KhpA is a bacterial RNA-binding protein, and the sequence used here may be one domain of it. The site was a largely hydrophobic helical surface bordered by charged residues, and the binder was a nanobody. All structures were modeled, so the binding outcomes drawn from them are predictions rather than measurements.

Target sequence: MVELVEYIAKNLVENPQKVEITSVKEKDELRITLRVEQNDMGKVIGKQGKIAKAIRSILKAVSLKENIKVNLEIEEIK

Starting nanobody: QVQLVETGGGLVQAGGSLRLSCATSGFIDGILFEGWYRQAPGKERELVASILLADILKYADSVKGRFTISRDNAKNTISLEMNSLKPDDTAVYYCNIKPIYDLKYDNWGQGTQVTVSS

The two are predicted to dock like this:
């Protein structure tokens, strides 16, 4: 699951070396935090959040197949 | 089980155009990434154009404005339209994919030769 987020983010951004991903498993939920540079936030979120929605939809499909709840947070590296 | 077949290559003069096609066969349960790559003799294979999440297009700087990647879901094909071709575009062209459930997928077709003469 983390590898999927990493692949997508590094193919979206201009600076893939500054893509940071952390994850925490809490009970039966995997919480993934994706951090990118300010200039790359628009590339990951997209117009009206279209790209972020697509990423979350893919994660939901995989989470149902693996029977684990997944949450994605997208944040800026400051 | 997934097979990739590249077609449409050939010999063309500089300034000419070609359209490459990549037929995919077999069952694929979701595609994350689709790309056209090229490899000239003595060089490493390089990504030329890609589609991510079936929506996001990217191009190498050397081909921006000249090449267009597209997908036809009805025919299960991925196309690369190449315009204003240059001798430096001479290479074997390959398509490839990354399935959502198999990011380690690493199968390649034979490729199709594109030769651009001056």
């Amino acid at each position: 699951m983390v590898e999927l987020v990493e692949y997508i983010a590094k193919n979206l951004v201009e600076n893939p070396q500054k893509v940071e991903i952390t994850s925490v498993k809490e009970k039966d939920e995997l919480r993934i935090t994706l951090r990118v540079e300010q200039n790359d936030m628009g590339k990951v979120i997209g117009k009206q959040g279209k790209i972020a929605k697509a990423i979350r939809s893919i994660l939901k499909a995989v989470s149902l197949k693996e029977n684990i709840k997944v949450n994605l947070e997208i944040e800026e590296i400051k | 089980q997934v097979q990739l077949v590249e077609t449409g290559g050939g010999l063309v003069q500089a300034g000419g155009s070609l359209r490459l096609s990549c037929a995919t066969s077999g069952f694929i349960d979701g595609i994350l990434f689709e790309g056209w790559y090229r490899q000239a003799p003595g060089k490493e294979r390089e990504l030329v154009a890609s589609i991510l999440l079936a929506d996001i297009l990217k191009y190498a700087d050397s081909v921006k404005g000249r090449f267009t990647i597209s997908r036809d879901n009805a025919k299960n094909t991925i196309s690369l339209e190449m315009n204003s071709l240059k001798p430096d575009d001479t290479a074997v062209y390959y398509c490839n994919i990354k399935p959502i459930y198999d990011l380690k997928y690493d199968n390649w077709g034979q490729g199709t030769q594109v030769t651009v003469s001056s």

Numbering runs sequentially along each chain, not by an antibody scheme. In the starting complex, CDR1 residues L32 and F33 lay against target Y7, with L32 also reaching target L4 and I8, while D29 formed a salt bridge with target K65. CDR2 covered target I8, N11, L12, K50, I51 and I58, and CDR3 met target E3, L4, Y7, I58, V62 and K65. All mutations were in the binder, each mutant being built from and compared with the best design so far, the parent.

In complex with the target, L32E+L53F was predicted to reduce affinity, and the mutant could not be placed reliably. In the parent, binder L32 lay against target L4, Y7 and I8, and binder L53 against target I8 and I58. A carboxylate among those nonpolar groups may have been costly, or the phenyl ring too bulky.

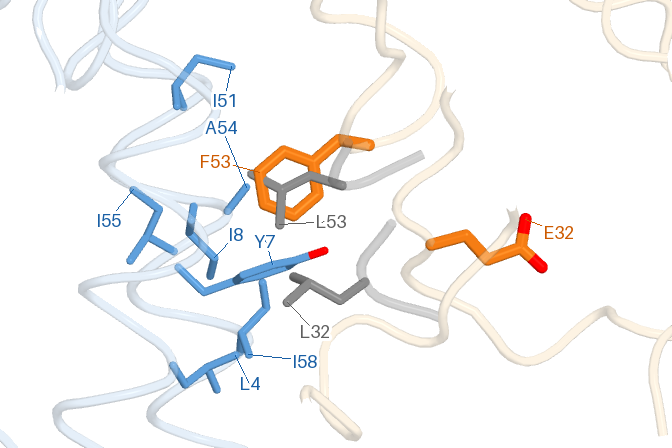
L32E+L53F near target L4, Y7, I8 and I58, with old side chains gray, new ones orange and target residues blue. Throughout, dashed lines are the polar contacts of just the one model drawn; the description keeps to bonds found in a majority of the models.

K58E+K98I greatly weakened the predicted interaction and left no dependable pose. Binder K58 in CDR2 had hydrogen-bonded to the backbone of target N11 and rested on L12, while K98 in CDR3 lay against target Y7. Glutamate cannot donate that hydrogen bond, and isoleucine lacks lysine's flexible reach, but the two effects were not separated.

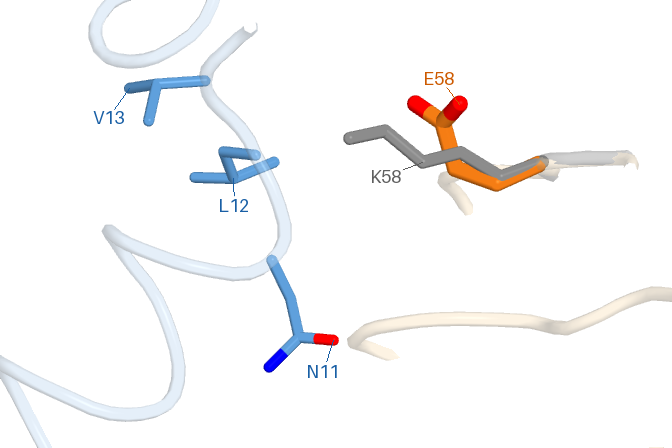
K58E, laid onto the parent's pose, beside target N11, L12 and V13.

According to the prediction, L52H+I56L bound far worse than the parent, and its position on the target was uncertain. These CDR2 residues had flanked target L12, with L52 also meeting target N11 and I56 meeting target I51. A polar ring and a differently branched chain may have fitted this patch poorly.

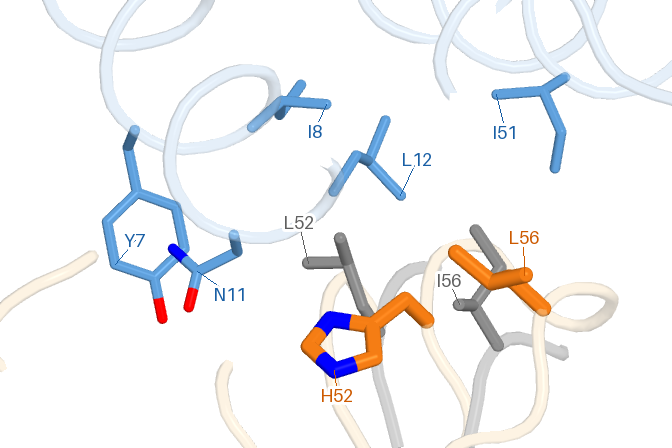
L52H+I56L with target N11, L12 and I51.

For P99G+I100F, binding was expected to be stronger than the parent's. In CDR3, I100 had met only target I58, whereas F100 spanned target L4, I58 and V62. Binder Y101 gained target A61 and binder L103 gained target Y7, although the D29 salt bridge and the contacts of L32 with target L4 and L53 with target I8 lapsed. The ring plausibly filled a hydrophobic hollow, and G99, which like proline made no lasting contact, may have let the loop adjust. This mutant became the parent.

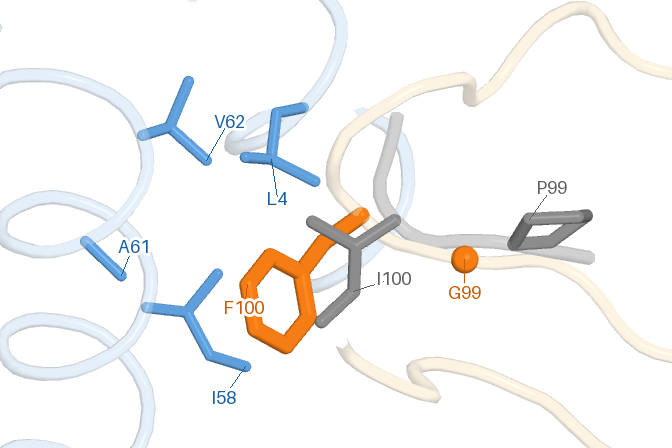
P99G+I100F with target L4, I58, A61 and V62.

L32M+L53I was judged a probably neutral change. Binder M32 kept target Y7 and I8 and added L4, while I53 settled against target I8, L12, I55 and I58, where leucine had made only glancing contact. Binder I56, however, lost target L12, and L103 lost target Y7. Aliphatic replacements appeared to be tolerated, but the parent was retained.

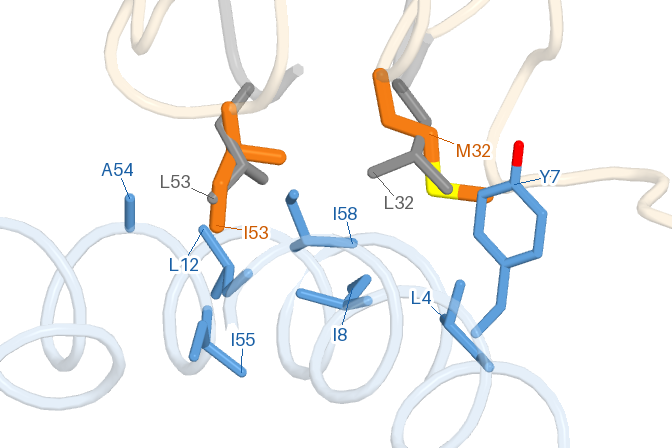
L32M+L53I with target L4, Y7, I8, L12, I55 and I58.

On evaluation, Y101Q+L103N was computed to bind more weakly than the parent. In CDR3, Y101 had covered target A61, V62 and K65, of which Q101 kept only K65. N103 gave up leucine's contacts with target L4 and Y7, and neighboring F100 lost target V62. The smaller amides probably left too much nonpolar surface uncovered.

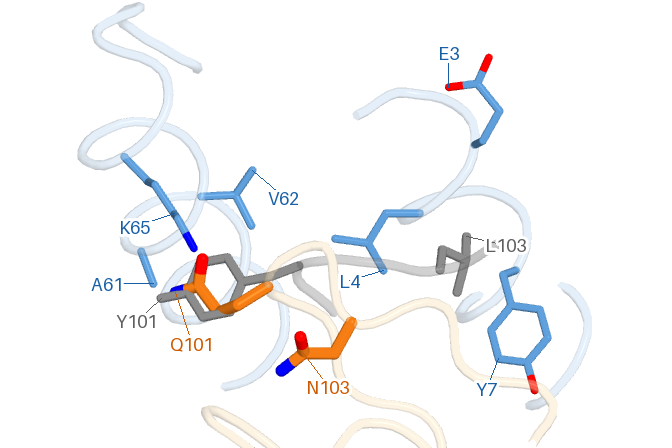
Y101Q+L103N with target L4, Y7, A61, V62 and K65.

K98L+Y101W+L103N was a strongly affinity-reducing change in the model, which gave no reliable complex. The mutations replaced the CDR3 side chains lying on target L4 and Y7 and on target A61, V62 and K65. Both substitutions of K98 had now accompanied large losses, suggesting a role for lysine beside target Y7, although neither was tested alone.

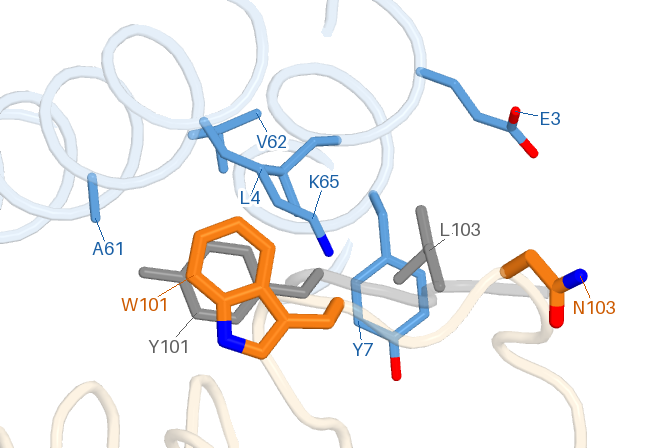
Y101W+L103N with target L4, Y7, A61, V62 and K65.

F33D+L52K weakened the modeled interaction. Binder D33 exchanged ring packing on target Y7 for a hydrogen bond to it. Binder K52 only grazed target N11 and gave up leucine's contact with target L12, which binder I56 also lost. The new bond apparently did not make up for uncovering L12.

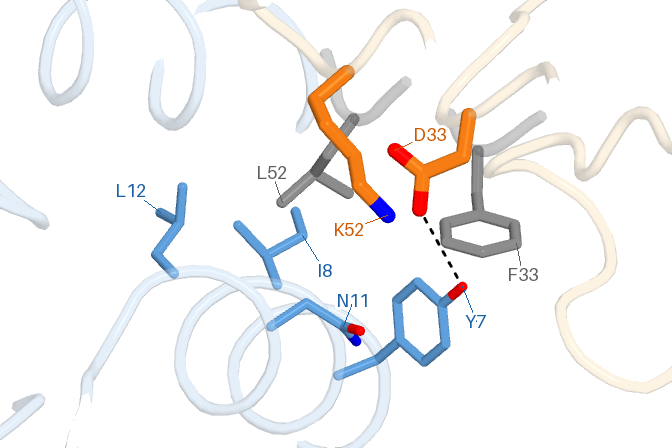
F33D+L52K with target Y7, N11 and L12.

The prediction had L32H+F33L binding far worse than the parent, without a well-defined pose. Both CDR1 residues had rested on target Y7, and L32 on target I8 as well. As with glutamate earlier, a polar group at position 32 may have been unfavorable, though F33L could also have contributed.

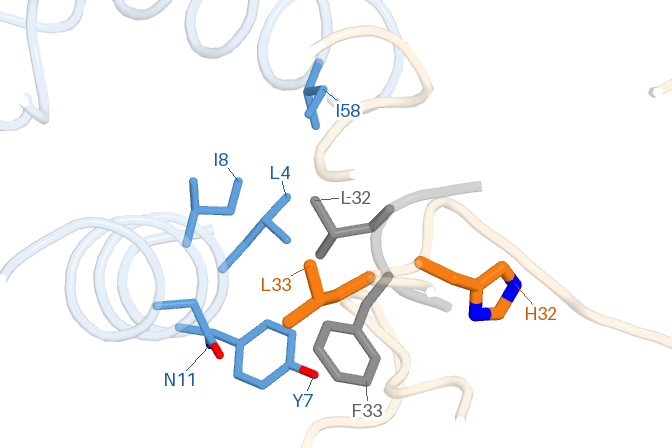
L32H+F33L with target L4, Y7 and I8.

For D55S+K58H, binding was expected to be on par with the parent's. Binder D55 had formed a salt bridge with target K50, and binder K58 a hydrogen bond to the target N11 backbone, and neither replacement made steady contact. These bonds thus seemed dispensable, so the earlier K58E+K98I loss more likely reflected the acidic charge or the change at position 98. The parent was kept.

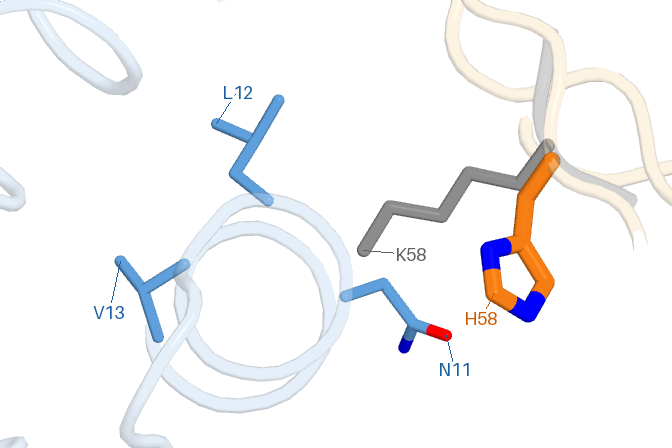
K58H beside target N11, L12 and V13.

D29S+F33S was also assessed as probably neutral for binding and was not carried forward. Neither side chain at binder position 29 engaged the target steadily, and S33 merely brushed target Y7, on which phenylalanine had rested. Binder F100 gained target A61, while L103 lost target Y7. The phenyl ring at position 33 appeared to have contributed little.

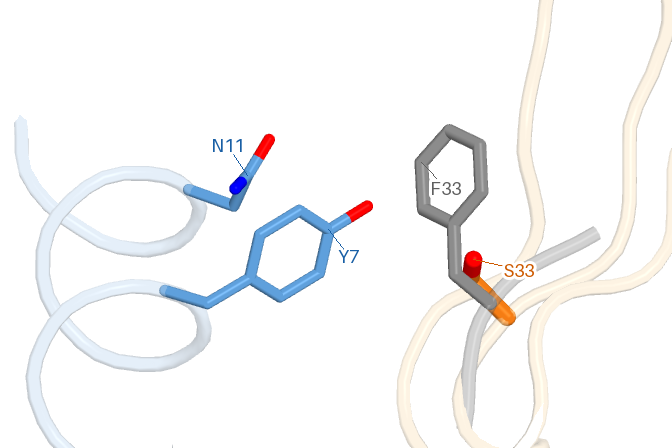
F33S beside target Y7 and N11.

L32F+F100Y+L103R was computed to bind about as strongly as the parent, which stayed in place. Binder F32 added target L4 to its contacts with Y7 and I8, and Y100 covered the same target residues as phenylalanine. Binder R103 lost target Y7 but kept L4 and formed a salt bridge with target E66. Aromatic rings seemed acceptable at 32 and 100, and arginine's long chain may have preserved some of leucine's packing.

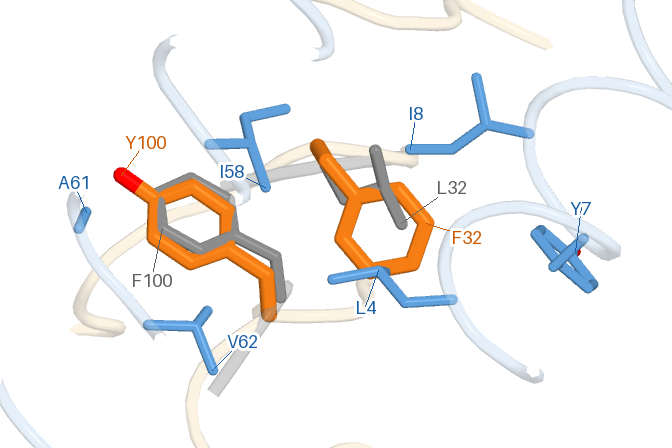
L32F+F100Y with target L4, Y7, I8, I58 and V62.

In the modeled complex, F33H+D55I was an affinity-enhancing change. Binder H33 both lay against target Y7 and hydrogen-bonded to it, combining what phenylalanine and aspartate had each done. Binder I55 replaced the salt bridge to target K50 with nonpolar contact on K50 and I51, and binder L53 regained target I8. Lysine's hydrocarbon stem may have been a more useful partner than its charge, although neither mutation could be credited alone. This mutant became the parent.

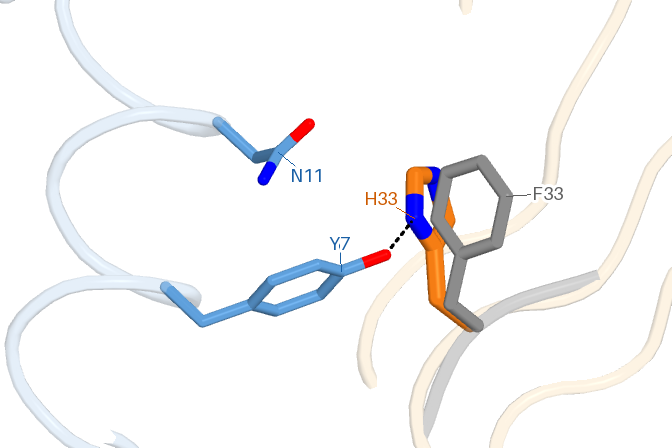
F33H beside target Y7 and N11.

L32R+L103P sharply weakened the predicted interaction, and no trustworthy pose emerged. Binder L32 had covered target Y7 and I8, and binder L103 target E3, L4 and Y7. Arginine again brought polarity to position 32, while proline shortened the side chain at 103 and may have distorted CDR3.

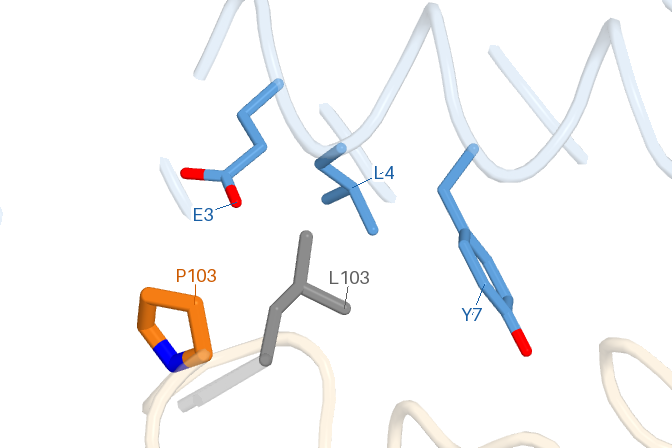
L103P beside target E3, L4 and Y7.

By the prediction, I55V+F100N+Y101T bound far worse than the parent. Binder V55 lost target K50 and I51, N100 barely reached target L4, I58 and V62, and T101 lost target A61, V62 and K65. The D29 salt bridge to target K65 returned, as did the L32 contact with target L4, but these seemingly could not offset the loss of so much hydrophobic coverage.

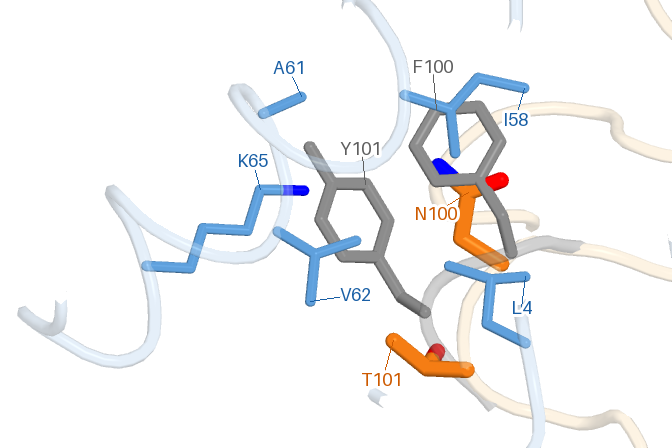
F100N+Y101T with target L4, I58, A61, V62 and K65.

For L52F+L53Y+L103M, binding was expected to be much weaker than the parent's. Binder F52 kept target L12 but traded N11 for I8, Y53 kept target I58 but traded I8 for A54, and M103 lost target E3. Binder I55, though unchanged, came away from target K50 and I51. The adjacent rings may have displaced CDR2, consistent with the earlier loss involving L53F.

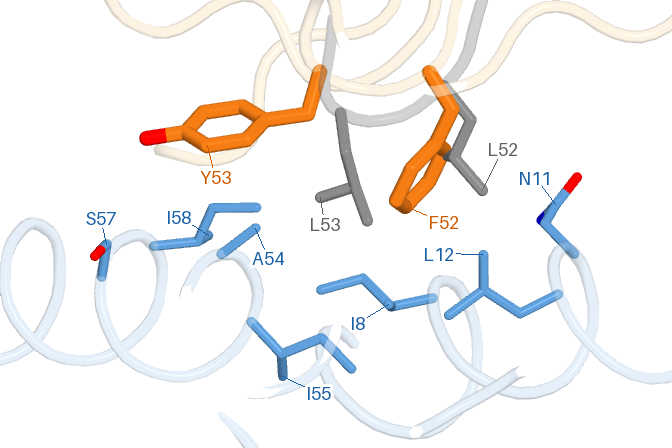
L52F+L53Y with target I8, N11, L12, A54 and I58.

I56V+K58I+Y105L was judged a probably better binder and became the parent. Binder V56 retained isoleucine's contacts with target L12 and I51, while binder I58 lost lysine's hydrogen bond and only skimmed target N11. Position 105 in CDR3 made no steady contact before or after, and binder L103 lost target Y7. The contacts did not explain the gain.

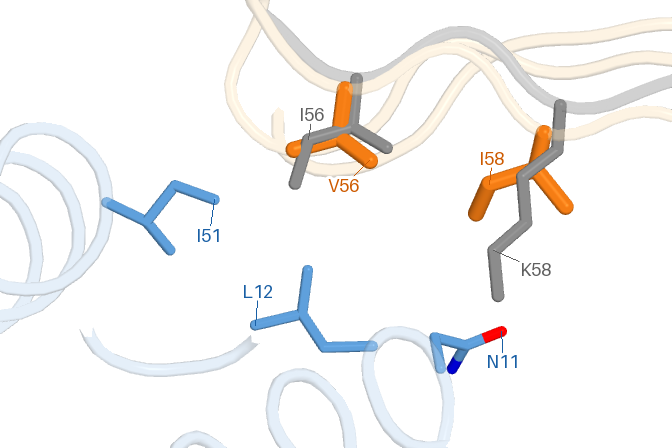
I56V+K58I with target N11, L12 and I51.

H33Y+I55V was computed to bind far more weakly than the parent. Binder Y33 lost histidine's hydrogen bond and scarcely met target Y7, and binder V55 again failed to hold target K50 and I51. Both interactions introduced with F33H+D55I were therefore gone. Since serine had been tolerated at each position in an earlier parent, the size of the loss may also have reflected poor fit or a greater reliance on these contacts.

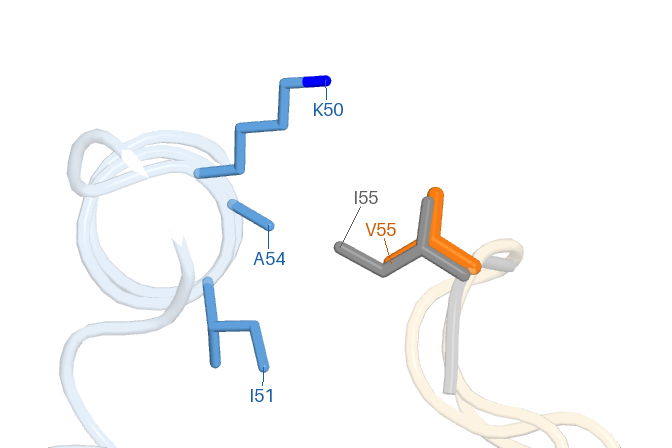
I55V beside target K50, I51 and A54.

L32F+L53S+V56A greatly reduced the modeled affinity, and the binder's placement was unresolved. In the parent, binder L32 met target Y7 and I8, L53 met target I8 and A54, and V56 met target L12 and I51. Because L32F had appeared in a neutral mutant, shrinking the CDR2 side chains was the likelier cause.

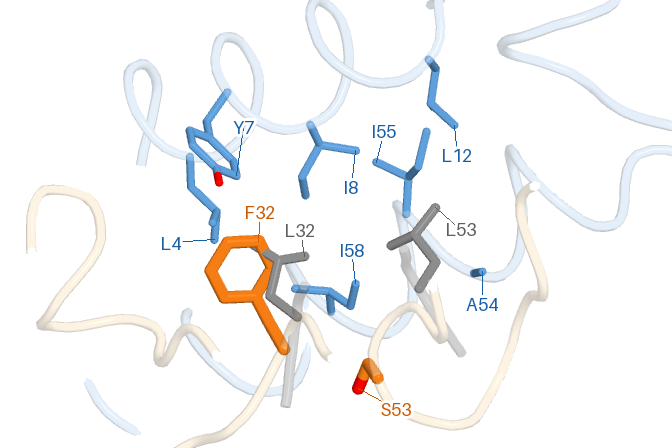
L32F+L53S with target L4, Y7, I8, A54 and I58.

The best design overall carried F33H+D55I+I56V+K58I+P99G+I100F+Y105L. It was predicted to bind far better than the starting nanobody, with a confidently modeled interface.

Final nanobody: QVQLVETGGGLVQAGGSLRLSCATSGFIDGILHEGWYRQAPGKERELVASILLAIVLIYADSVKGRFTISRDNAKNTISLEMNSLKPDDTAVYYCNIKGFYDLKLDNWGQGTQVTVSS

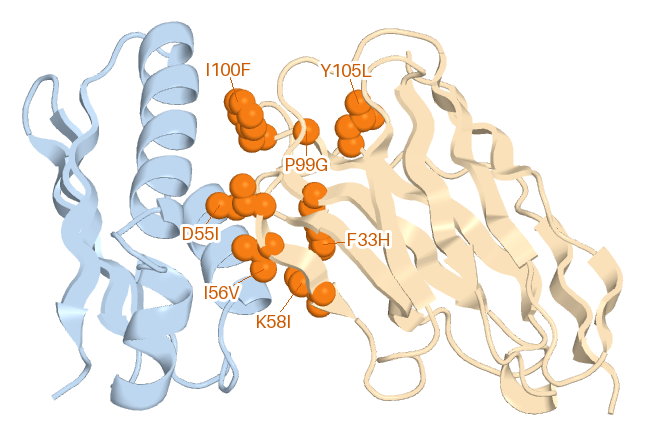
The whole final complex, with the target pale blue, the binder pale orange and side chains that differ from the start as orange spheres.

The predictions favored broad nonpolar coverage of the KhpA helices, with the caveat that every preference was inferred from combined mutations. In CDR3, they favored phenylalanine or tyrosine at 100 over target L4, I58 and V62, tyrosine at 101 over target A61, V62 and K65, and a side chain such as leucine or arginine at 103 to reach target L4. Target Y7 was best served by a nonpolar residue at binder position 32, a histidine at 33 that could both pack and hydrogen-bond, and the retained K98. In CDR2, aliphatic side chains were preferred: leucine at 52 against target N11 and L12, leucine or isoleucine at 53 against target I8, isoleucine at 55 against target K50 and I51, and valine or isoleucine at 56 against target L12 and I51.

Predicted losses accompanied polar or charged residues at binder positions 32 and 52, aromatic rings at 52 and 53, replacement of K98, and small polar residues at 53, 100, 101 and 103. They also accompanied valine at 55, alanine or leucine at 56, glutamate at 58 and proline at 103. The salt bridges to target K50 and K65 and the hydrogen bond to the target N11 backbone appeared expendable, and the predictions favored keeping the hydrophobic surface covered over preserving them.